Engineer: The surface our nanobody covers is a patch of loops and helical segments on a twin-arginine translocation pathway signal protein from Sphingomonadales.

The target sequence is: MQDIIDTPVNRRGLLGAGIFGGLALAAGGTSVAAPLIPAPRLRPEVRQRALAAMSRHIGRIKHRDLIGICDFDDPSATPRFHLLDVASGKVDSLLVAHGRGSDPAHTGWLKRFSNEVGSAASSSGAFVTAEEYYGNHGRSRRIDGLDPTNSNARSRAVVIHGAWYAERQMIAQHGKLGRSEGCFAFGSSDLAQVMARLGPGRLIYADKVDRA

The starting nanobody is: EVQLVESGGRLVRTGGSLRLSCAASGYTGNVIYLGWFRQAPGKEREVVAAIDAPNGTTWYADSVKGRFTISRDNAKNTVYLQMNSLKPEDTAVYYCAREVRIKLSSGTRPHKYYWGQGTQVTVSS

This is the structural model for those sequences.
């Protein structure tokens, strides 16, 4: 990504990348209840692992007040990317797509992680956020892997970016999000929040913790 | 560098049919998504139909499901949108798009979105 998409290659590169207001207008007026998105929550086991990851990587994390936590044991239709305010314990939960290499049958459930180049899979572990740039998906943020499970994140161009297939309307229409190539892909309004709050030097922790 | 050229947009009556075409040239890398988007005046661009290229799964917006069909001809490197039972609400500029994974000498495999210039479809009552 950094080799090609640091500069938009055409004027229309921003039209569909990341700045898609798909969440807008899906729910006009009085709506009959659409299928409910499960109430988002940050499971205590995942939170504990994220806090342990913060402790293990404290020398790499510049800002400890907010953590991005992705619970990949939830399906893509559930708000499973959590912004945890460490001091207050407040959580804001967002939809996020996973990599196609992690879900080849496109069930909406992540089945496996991979750190391999070319796998198109999501990776587990701790990441630190780095510089932002504008590319074919619009405003994007690079991340670096801090664990052996995700050490190739930069070379694989695993980033935070926007995607039309991560918009909420995909859930209403298809019961799941589309898939990325391993990136953390968000709908446009969620991306705006992530980019504003997860500036450089912050922890993202991604895991799949089987329910007890 | 991929270039996408849409064709086939025109004025049609309600209930009519129209087929859009999107020819691609200069392809490099593996295609991930192929799709049609539209943008009506005063509205945000929305996905209309898409193909998950590796596995062939098609996706349709609820507003067009059953009326529109996306298809492709790999030999011609062309994607089609067959639009039947057109309604005034289908009036928009239609864009084709492709998401492509590109190989770099570093081994990095970024992905890139390519867009056509758009073709106007107008459905009269």
């Amino acid at each position: 990504m950094q080799d090609i998409i640091d500069t938009p290659v055409n004027r229309r590169g921003l039209l569909g990348a990341g700045i898609f207001g798909g969440l807008a207008l899906a729910a006009g007026g009085t709506s009959v209840a659409a299928p409910l998105i499960p109430a988002p929550r940050l499971r205590p086991e995942v939170r504990q692992r994220a806090l342990a990851a913060m402790s293990r990587h404290i020398g790499r994390i510049k800002h400890r007040d907010l953590i991005g936590i992705c619970d990949f044991d939830d399906p893509s239709a559930t708000p499973r990317f959590h912004l945890l305010d460490v001091a207050s314990g407040k959580v804001d939960s967002l939809l996020v797509a996973h990599g196609r290499g992690s879900d080849p049958a496109h069930t909406g459930w992540l089945k496996r992680f991979s750190n391999e180049v070319g796998s198109a899979a999501s990776s587990s572990g701790a990441f630190v956020t780095a510089e932002e740039y504008y590319g074919n998906h619009g405003r994007s943020r690079r991340i670096d892997g801090l664990d052996p499970t995700n050490s190739n994140a930069r070379s694989r161009a695993v980033v935070i970016h926007g995607a039309w297939y991560a918009e909420r309307q995909m859930i209403a229409q298809h019961g799941k999000l589309g898939r990325s190539e391993g990136c953390f892909a968000f709908g446009s309004s969620d991306l705006a929040q992530v980019m504003a709050r997860l500036g450089p030097g912050r922890l993202i922790y991604a895991d799949k913790v089987d329910r007890a | 560098e991929v270039q996408l050229v849409e064709s086939g947009g025109r004025l049609v009556r309600t209930g009519g049919s129209l087929r859009l075409s999107c020819a691609a040239s200069g392809y490099t890398g593996n295609v991930i998504y192929l799709g049609w988007f539209r943008q009506a005046p005063g509205k945000e661009r929305e996905v209309v139909a898409a193909i998950d290229a590796p596995n062939g799964t098609t996706w349709y917006a609820d507003s067009v499901k059953g009326r529109f069909t996306i298809s492709r001809d790999n030999a011609k490197n062309t994607v089609y949108l067959q639009m039947n039972s057109l309604k005034p609400e289908d009036t928009a500029v239609y864009y084709c798009a492709r998401e492509v994974r590109i190989k770099l000498s570093s081994g990095t495999r970024p992905h890139k979105y390519y867009w056509g210039q758009g073709t106007q479809v107008t459905v009269s009552s």

Numbering is sequential along each chain, with no antibody scheme. How do the two meet?

Analyst: Binder Y33, F37, V47, A50 and Y113 surround target W164. Binder D52 forms salt bridges with target R100 and R179, and binder R101 with target E181. These structures are computed models, and every outcome is a prediction drawn from them, not a measurement.

Engineer: What happens with D52->Y in CDR2, plus R109->N and H111->V in CDR3?

Analyst: The mutant is far inferior by the score, so the start remains the incumbent. It has no reliable pose. Tyrosine cannot replace D52's salt bridges, and the H111 ring that lay against target H137 is gone, but the blame cannot be divided.

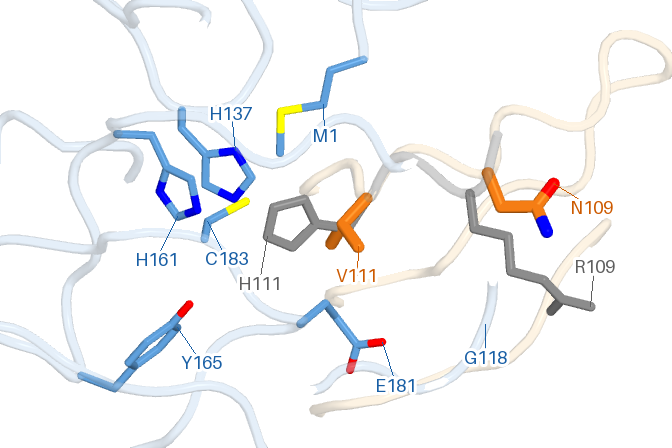
H111->V and R109->N, overlaid on the earlier pose near target H137 and G118, with old side chains gray, new ones orange and target residues blue. In every panel, a dashed line is a polar contact in that particular model; some don't hold up in repeat predictions, and the text doesn't count them.

Engineer: And E99->D, R101->G and T108->R, all in CDR3?

Analyst: They are predicted to destabilize the complex severely and are dropped. The new contacts are uncertain. Glycine cannot keep R101's salt bridge to target E181, a plausible cost, though T108's hydrogen bond to the target S155 backbone is also at stake.

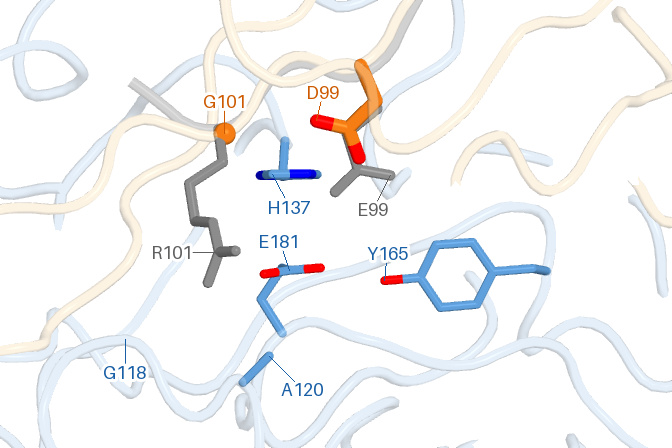
E99->D and R101->G, overlaid on the earlier pose near target H137, Y165 and E181.

Engineer: What about T57->L in CDR2?

Analyst: It is far superior by the score and becomes the incumbent. Threonine makes no lasting contact, whereas leucine rests against target H174, probably giving the ring a better nonpolar partner. The binder also shifts: its W59 leaves H174, and its R101 approaches the like-charged target R100.

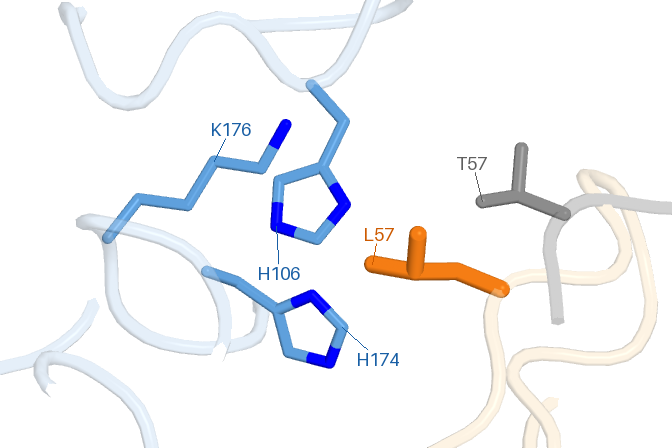
T57->L beside target H106, H174 and K176.

Engineer: How does T108->G in CDR3 compare?

Analyst: The score is essentially level, so threonine stays. The pose moves and the hydrogen bond to the target S155 backbone disappears, suggesting that this bond contributes little.

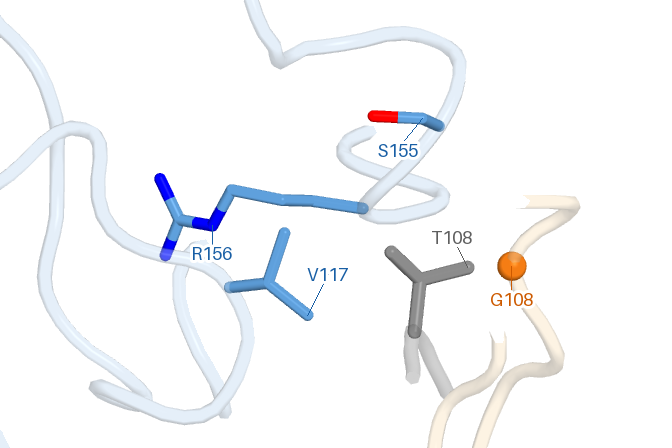
T108->G near target V117, S155 and R156.

Engineer: And L57->F?

Analyst: Phenylalanine is predicted to destabilize the complex sharply, and leucine remains. The ring reaches target H106 and M170 as well as H174, so lost contact here is no explanation. Its bulk may force the binder into a poorer position.

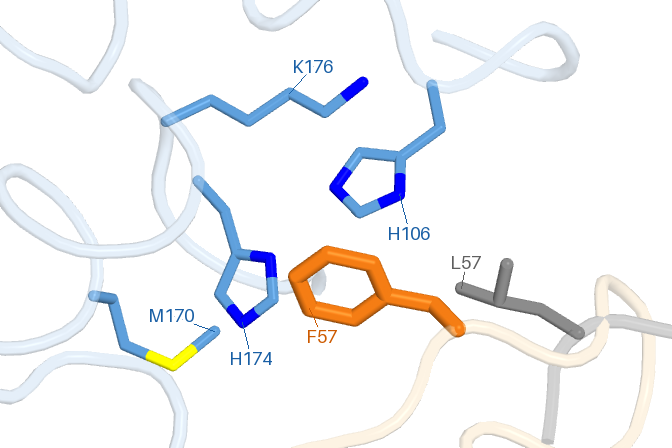
L57->F among target H106, M170 and H174.

Engineer: What does K112->T do in CDR3?

Analyst: It is neither superior nor inferior, and is not kept. Lysine only grazes target D3 and N136, and threonine, in a shifted pose, grazes N136, so there seems little to lose.

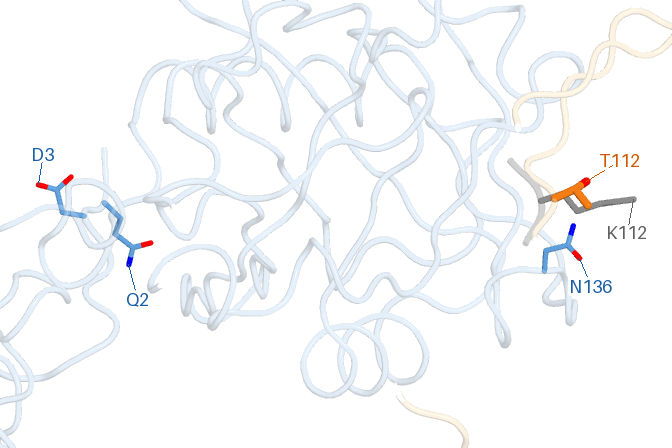
K112->T near target D3 and N136.

Engineer: And R109->Y in the same loop?

Analyst: Predicted stability is about unchanged, so the incumbent stands. Arginine has no steady partner, while tyrosine lies against target V117 and G118. As the pose adjusts, binder R101 hydrogen-bonds to the G118 backbone and moves away from target R100. These attractive-looking changes bring no clear gain.

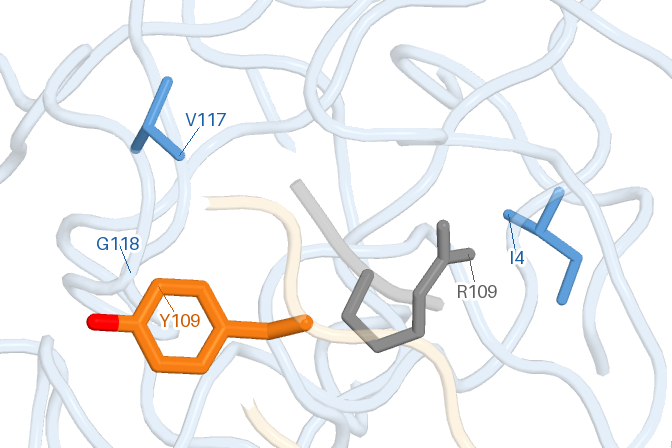
R109->Y beside target V117 and G118.

Engineer: What about T58->S in CDR2?

Analyst: It roughly ties the incumbent and is set aside. Despite a shift in pose, both residues hydrogen-bond to target H174 through their own backbone, which presumably makes threonine's methyl group dispensable.

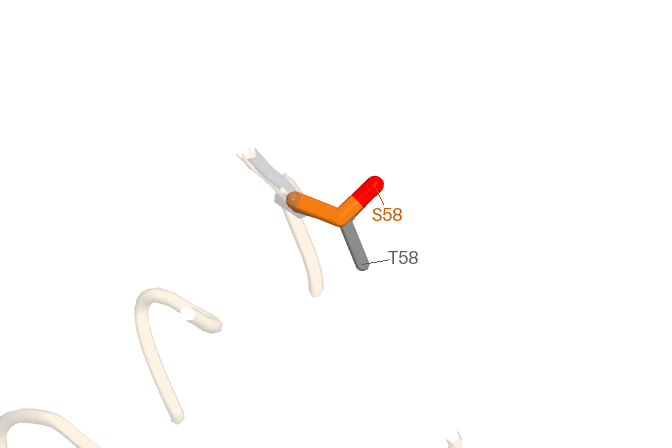
T58->S, with no target residue close enough to draw.

Engineer: Suppose I32->R and Y33->L in CDR1 come with H111->Y.

Analyst: By the score that mutant is far inferior, and it is discarded. No dependable pose emerges. In the incumbent, I32 meets target E181, H111 meets target H137 and E181, and Y33 lies against target W164 and Y165 while hydrogen-bonding to the R179 backbone. Leucine lacks tyrosine's ring and hydroxyl, but any of the mutations could be responsible.

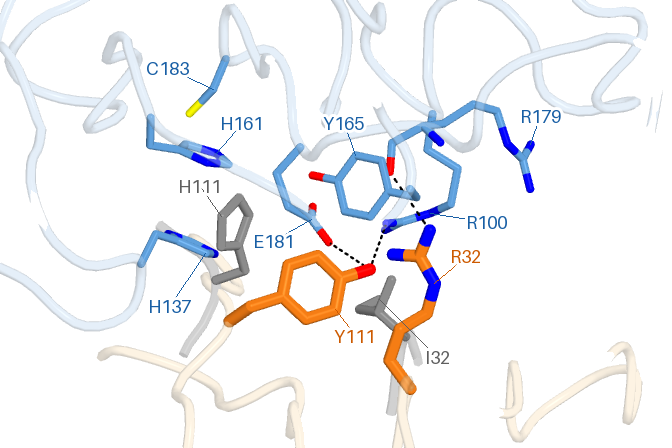
H111->Y and I32->R near target R100, H137 and E181.

Engineer: How does P54->Y in CDR2 fare?

Analyst: It is predicted to stabilize the complex and is carried forward. Proline only brushes target R100, whereas tyrosine packs against it and adds a hydrogen bond, as a ring with a hydroxyl is well equipped to do. The pose shifts and binder D52 loses its salt bridge to R100, apparently an affordable trade.

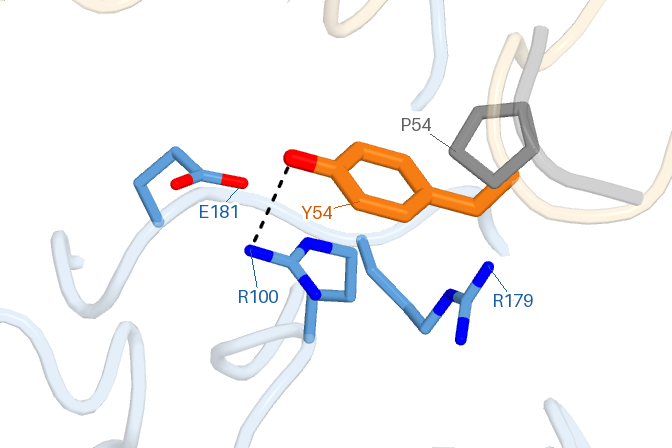
P54->Y beside target R100, R179 and E181.

Engineer: And next door, N55->W?

Analyst: A large destabilization is predicted, so asparagine stays. It hydrogen-bonds to target H106, while the tryptophan mutant cannot be placed reliably. The lost bond, the added bulk or an altered loop shape could each contribute.

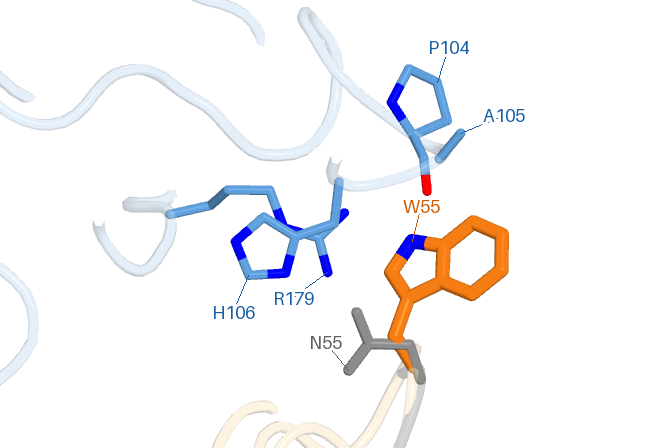
N55->W, overlaid on the earlier pose near target P104, H106 and R179.

Engineer: What about P110->E in CDR3?

Analyst: The score hardly moves, and the incumbent holds. Proline has no steady contact, and glutamate merely skirts target R142 and A157 without forming a salt bridge.

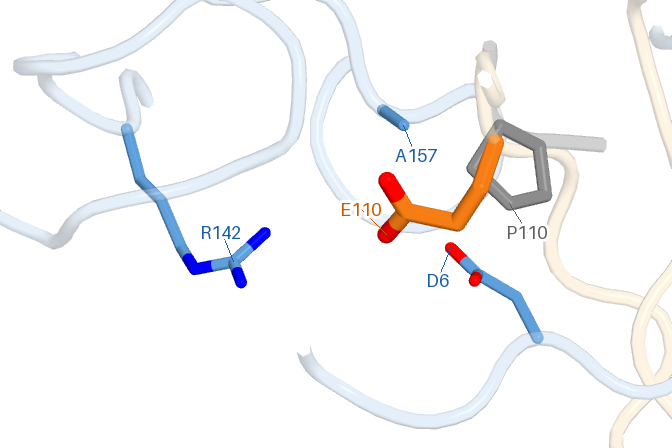
P110->E near target R142 and A157, with the old binder overlaid on the new pose.

Engineer: And Y54->W, L57->I and R101->M together?

Analyst: They are far inferior by the score, and none is kept. In a shifted pose, isoleucine still meets target H174, but tryptophan loses the hydrogen bond and close packing with target R100. Uncharged methionine gives up the salt bridge to target E181. Either loss could matter, as could isoleucine's different branching.

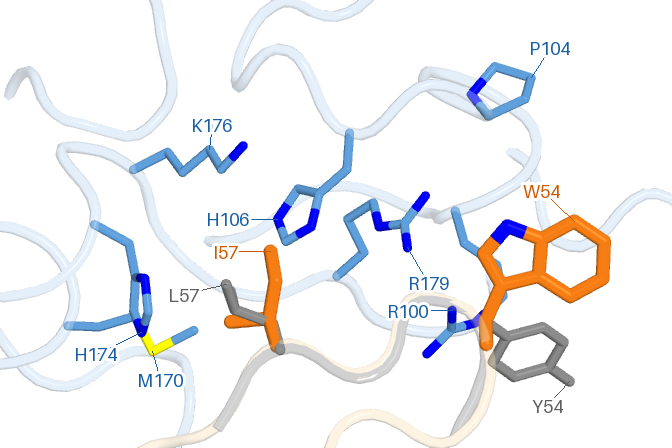
L57->I and Y54->W near target H174 and R100, with the old binder overlaid on the new pose.

Engineer: What if R109->Y and P110->E are combined with H111->P?

Analyst: This mutant is superior by the score and becomes the incumbent. Y109 settles against target V117 and G118, where arginine only brushed G118, and E110 grazes target N136. P111 keeps the backbone hydrogen bond to N136 and the packing against target H137, but loses histidine's hydrogen bond to H137 and its contact with target E181. The first two mutations were neutral separately, so proline may shape the loop helpfully, or all three may cooperate.

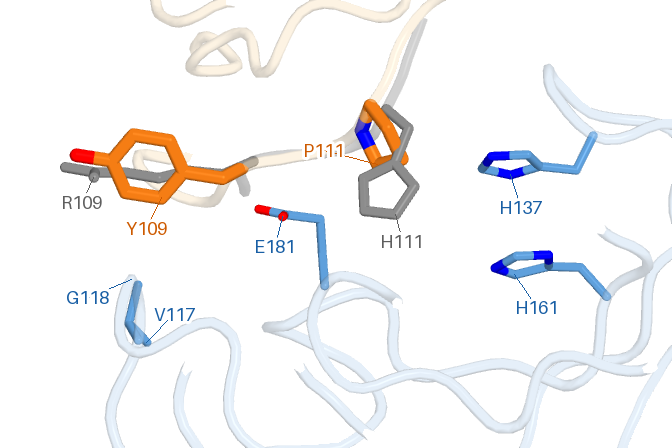
H111->P and R109->Y beside target H137, V117 and G118.

Engineer: How about D52->L alone?

Analyst: It is predicted to destabilize the complex greatly, and aspartate stays. No trustworthy pose results. Leucine is similar in size but cannot form the salt bridge with target R179, which suggests that the charge matters.

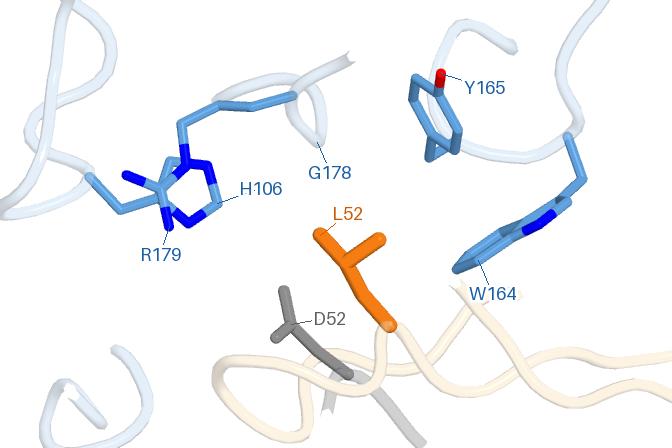
D52->L near target H106, Y165 and R179.

Engineer: And I32->L with A53->V and Y54->S?

Analyst: They come out about even with the incumbent, which is retained. Serine loses tyrosine's packing but hydrogen-bonds to target R100 and R179. Leucine keeps target E181 and also reaches R100, binder Y33 gains a hydrogen bond to R100, and position 53 still has no steady contact. The gains may offset the missing ring.

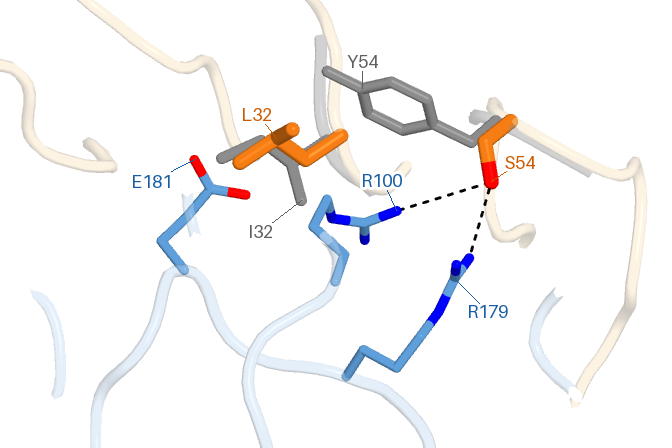
Y54->S and I32->L beside target R100, R179 and E181.

Engineer: What does Y109->V do?

Analyst: It leaves predicted stability much the same, so tyrosine stays. Valine gives up target V117 and G118 and only brushes R156, while the shifted binder loses T108's packing against target S155. Tyrosine's contacts therefore seem unlikely to explain the earlier CDR3 gain by themselves.

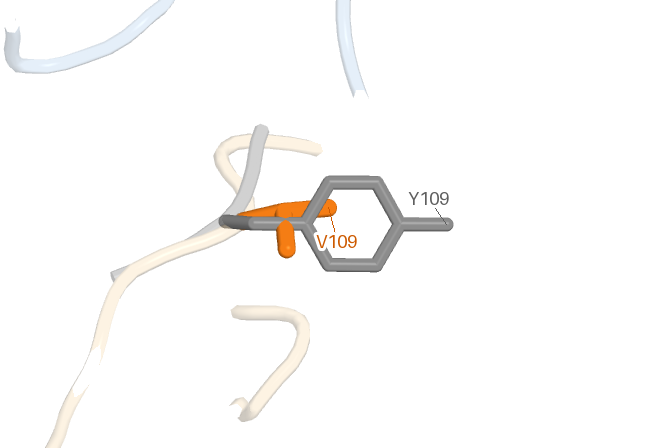
Y109->V, with the old binder overlaid on the new pose and no target residue close enough to draw.

Engineer: And L57->Y, E99->Q and K112->Y?

Analyst: The score rates this mutant far inferior, and it is dropped. Y57 keeps target H174, adds H106 and K176, and hydrogen-bonds to K176. Q99 loses glutamate's hydrogen bond to target H137, Y112 meets target N136 as lysine did, and binder Y109 leaves target V117. The result echoes phenylalanine at 57, though the cause is not isolated here.

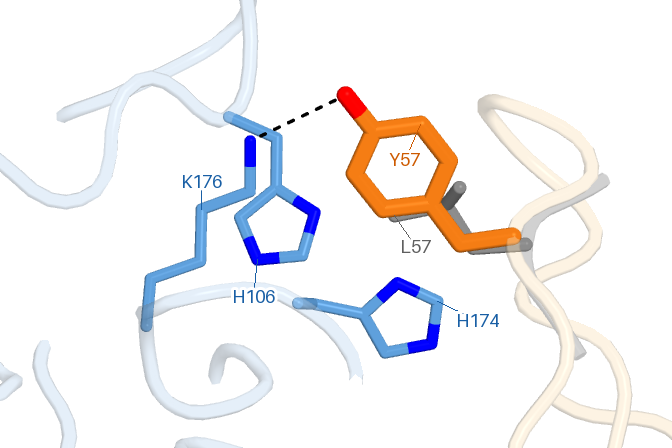
L57->Y beside target H106, H174 and K176.

Engineer: Which design is best overall?

Analyst: The one carrying P54->Y, T57->L, R109->Y, P110->E and H111->P. It is far superior to the start by the score, and its interface is modelled with confidence.

Its sequence is: EVQLVESGGRLVRTGGSLRLSCAASGYTGNVIYLGWFRQAPGKEREVVAAIDAYNGLTWYADSVKGRFTISRDNAKNTVYLQMNSLKPEDTAVYYCAREVRIKLSSGTYEPKYYWGQGTQVTVSS

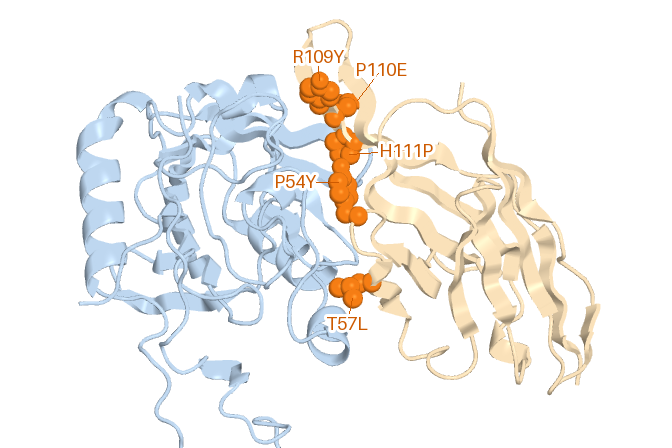
The whole final complex, target pale blue and binder pale orange, with side chains that differ from the start as orange spheres.

Engineer: So what does this target want from a binder?

Analyst: The clearest preferences lie in CDR2. The predictions favor aspartate at 52 facing target R179, a small polar asparagine at 55 beside target H106, and leucine at 57 against target H174. At 54 they favor a hydrogen-bonding partner for target R100, either tyrosine or, with accompanying mutations, serine.

They also support keeping binder Y33 against target W164 and Y165, E99 at target H137 and R101 at target E181, although that evidence comes only from combined mutations. Binder Y109, E110 and P111 are favored as a set, while 58, 108, 109, 110 and 112 tolerate the single substitutions tried. The changes to avoid are an aromatic ring at 57, tryptophan at 55 and loss of the acid at 52. Extra contacts alone are a poor guide to predicted stability on this surface.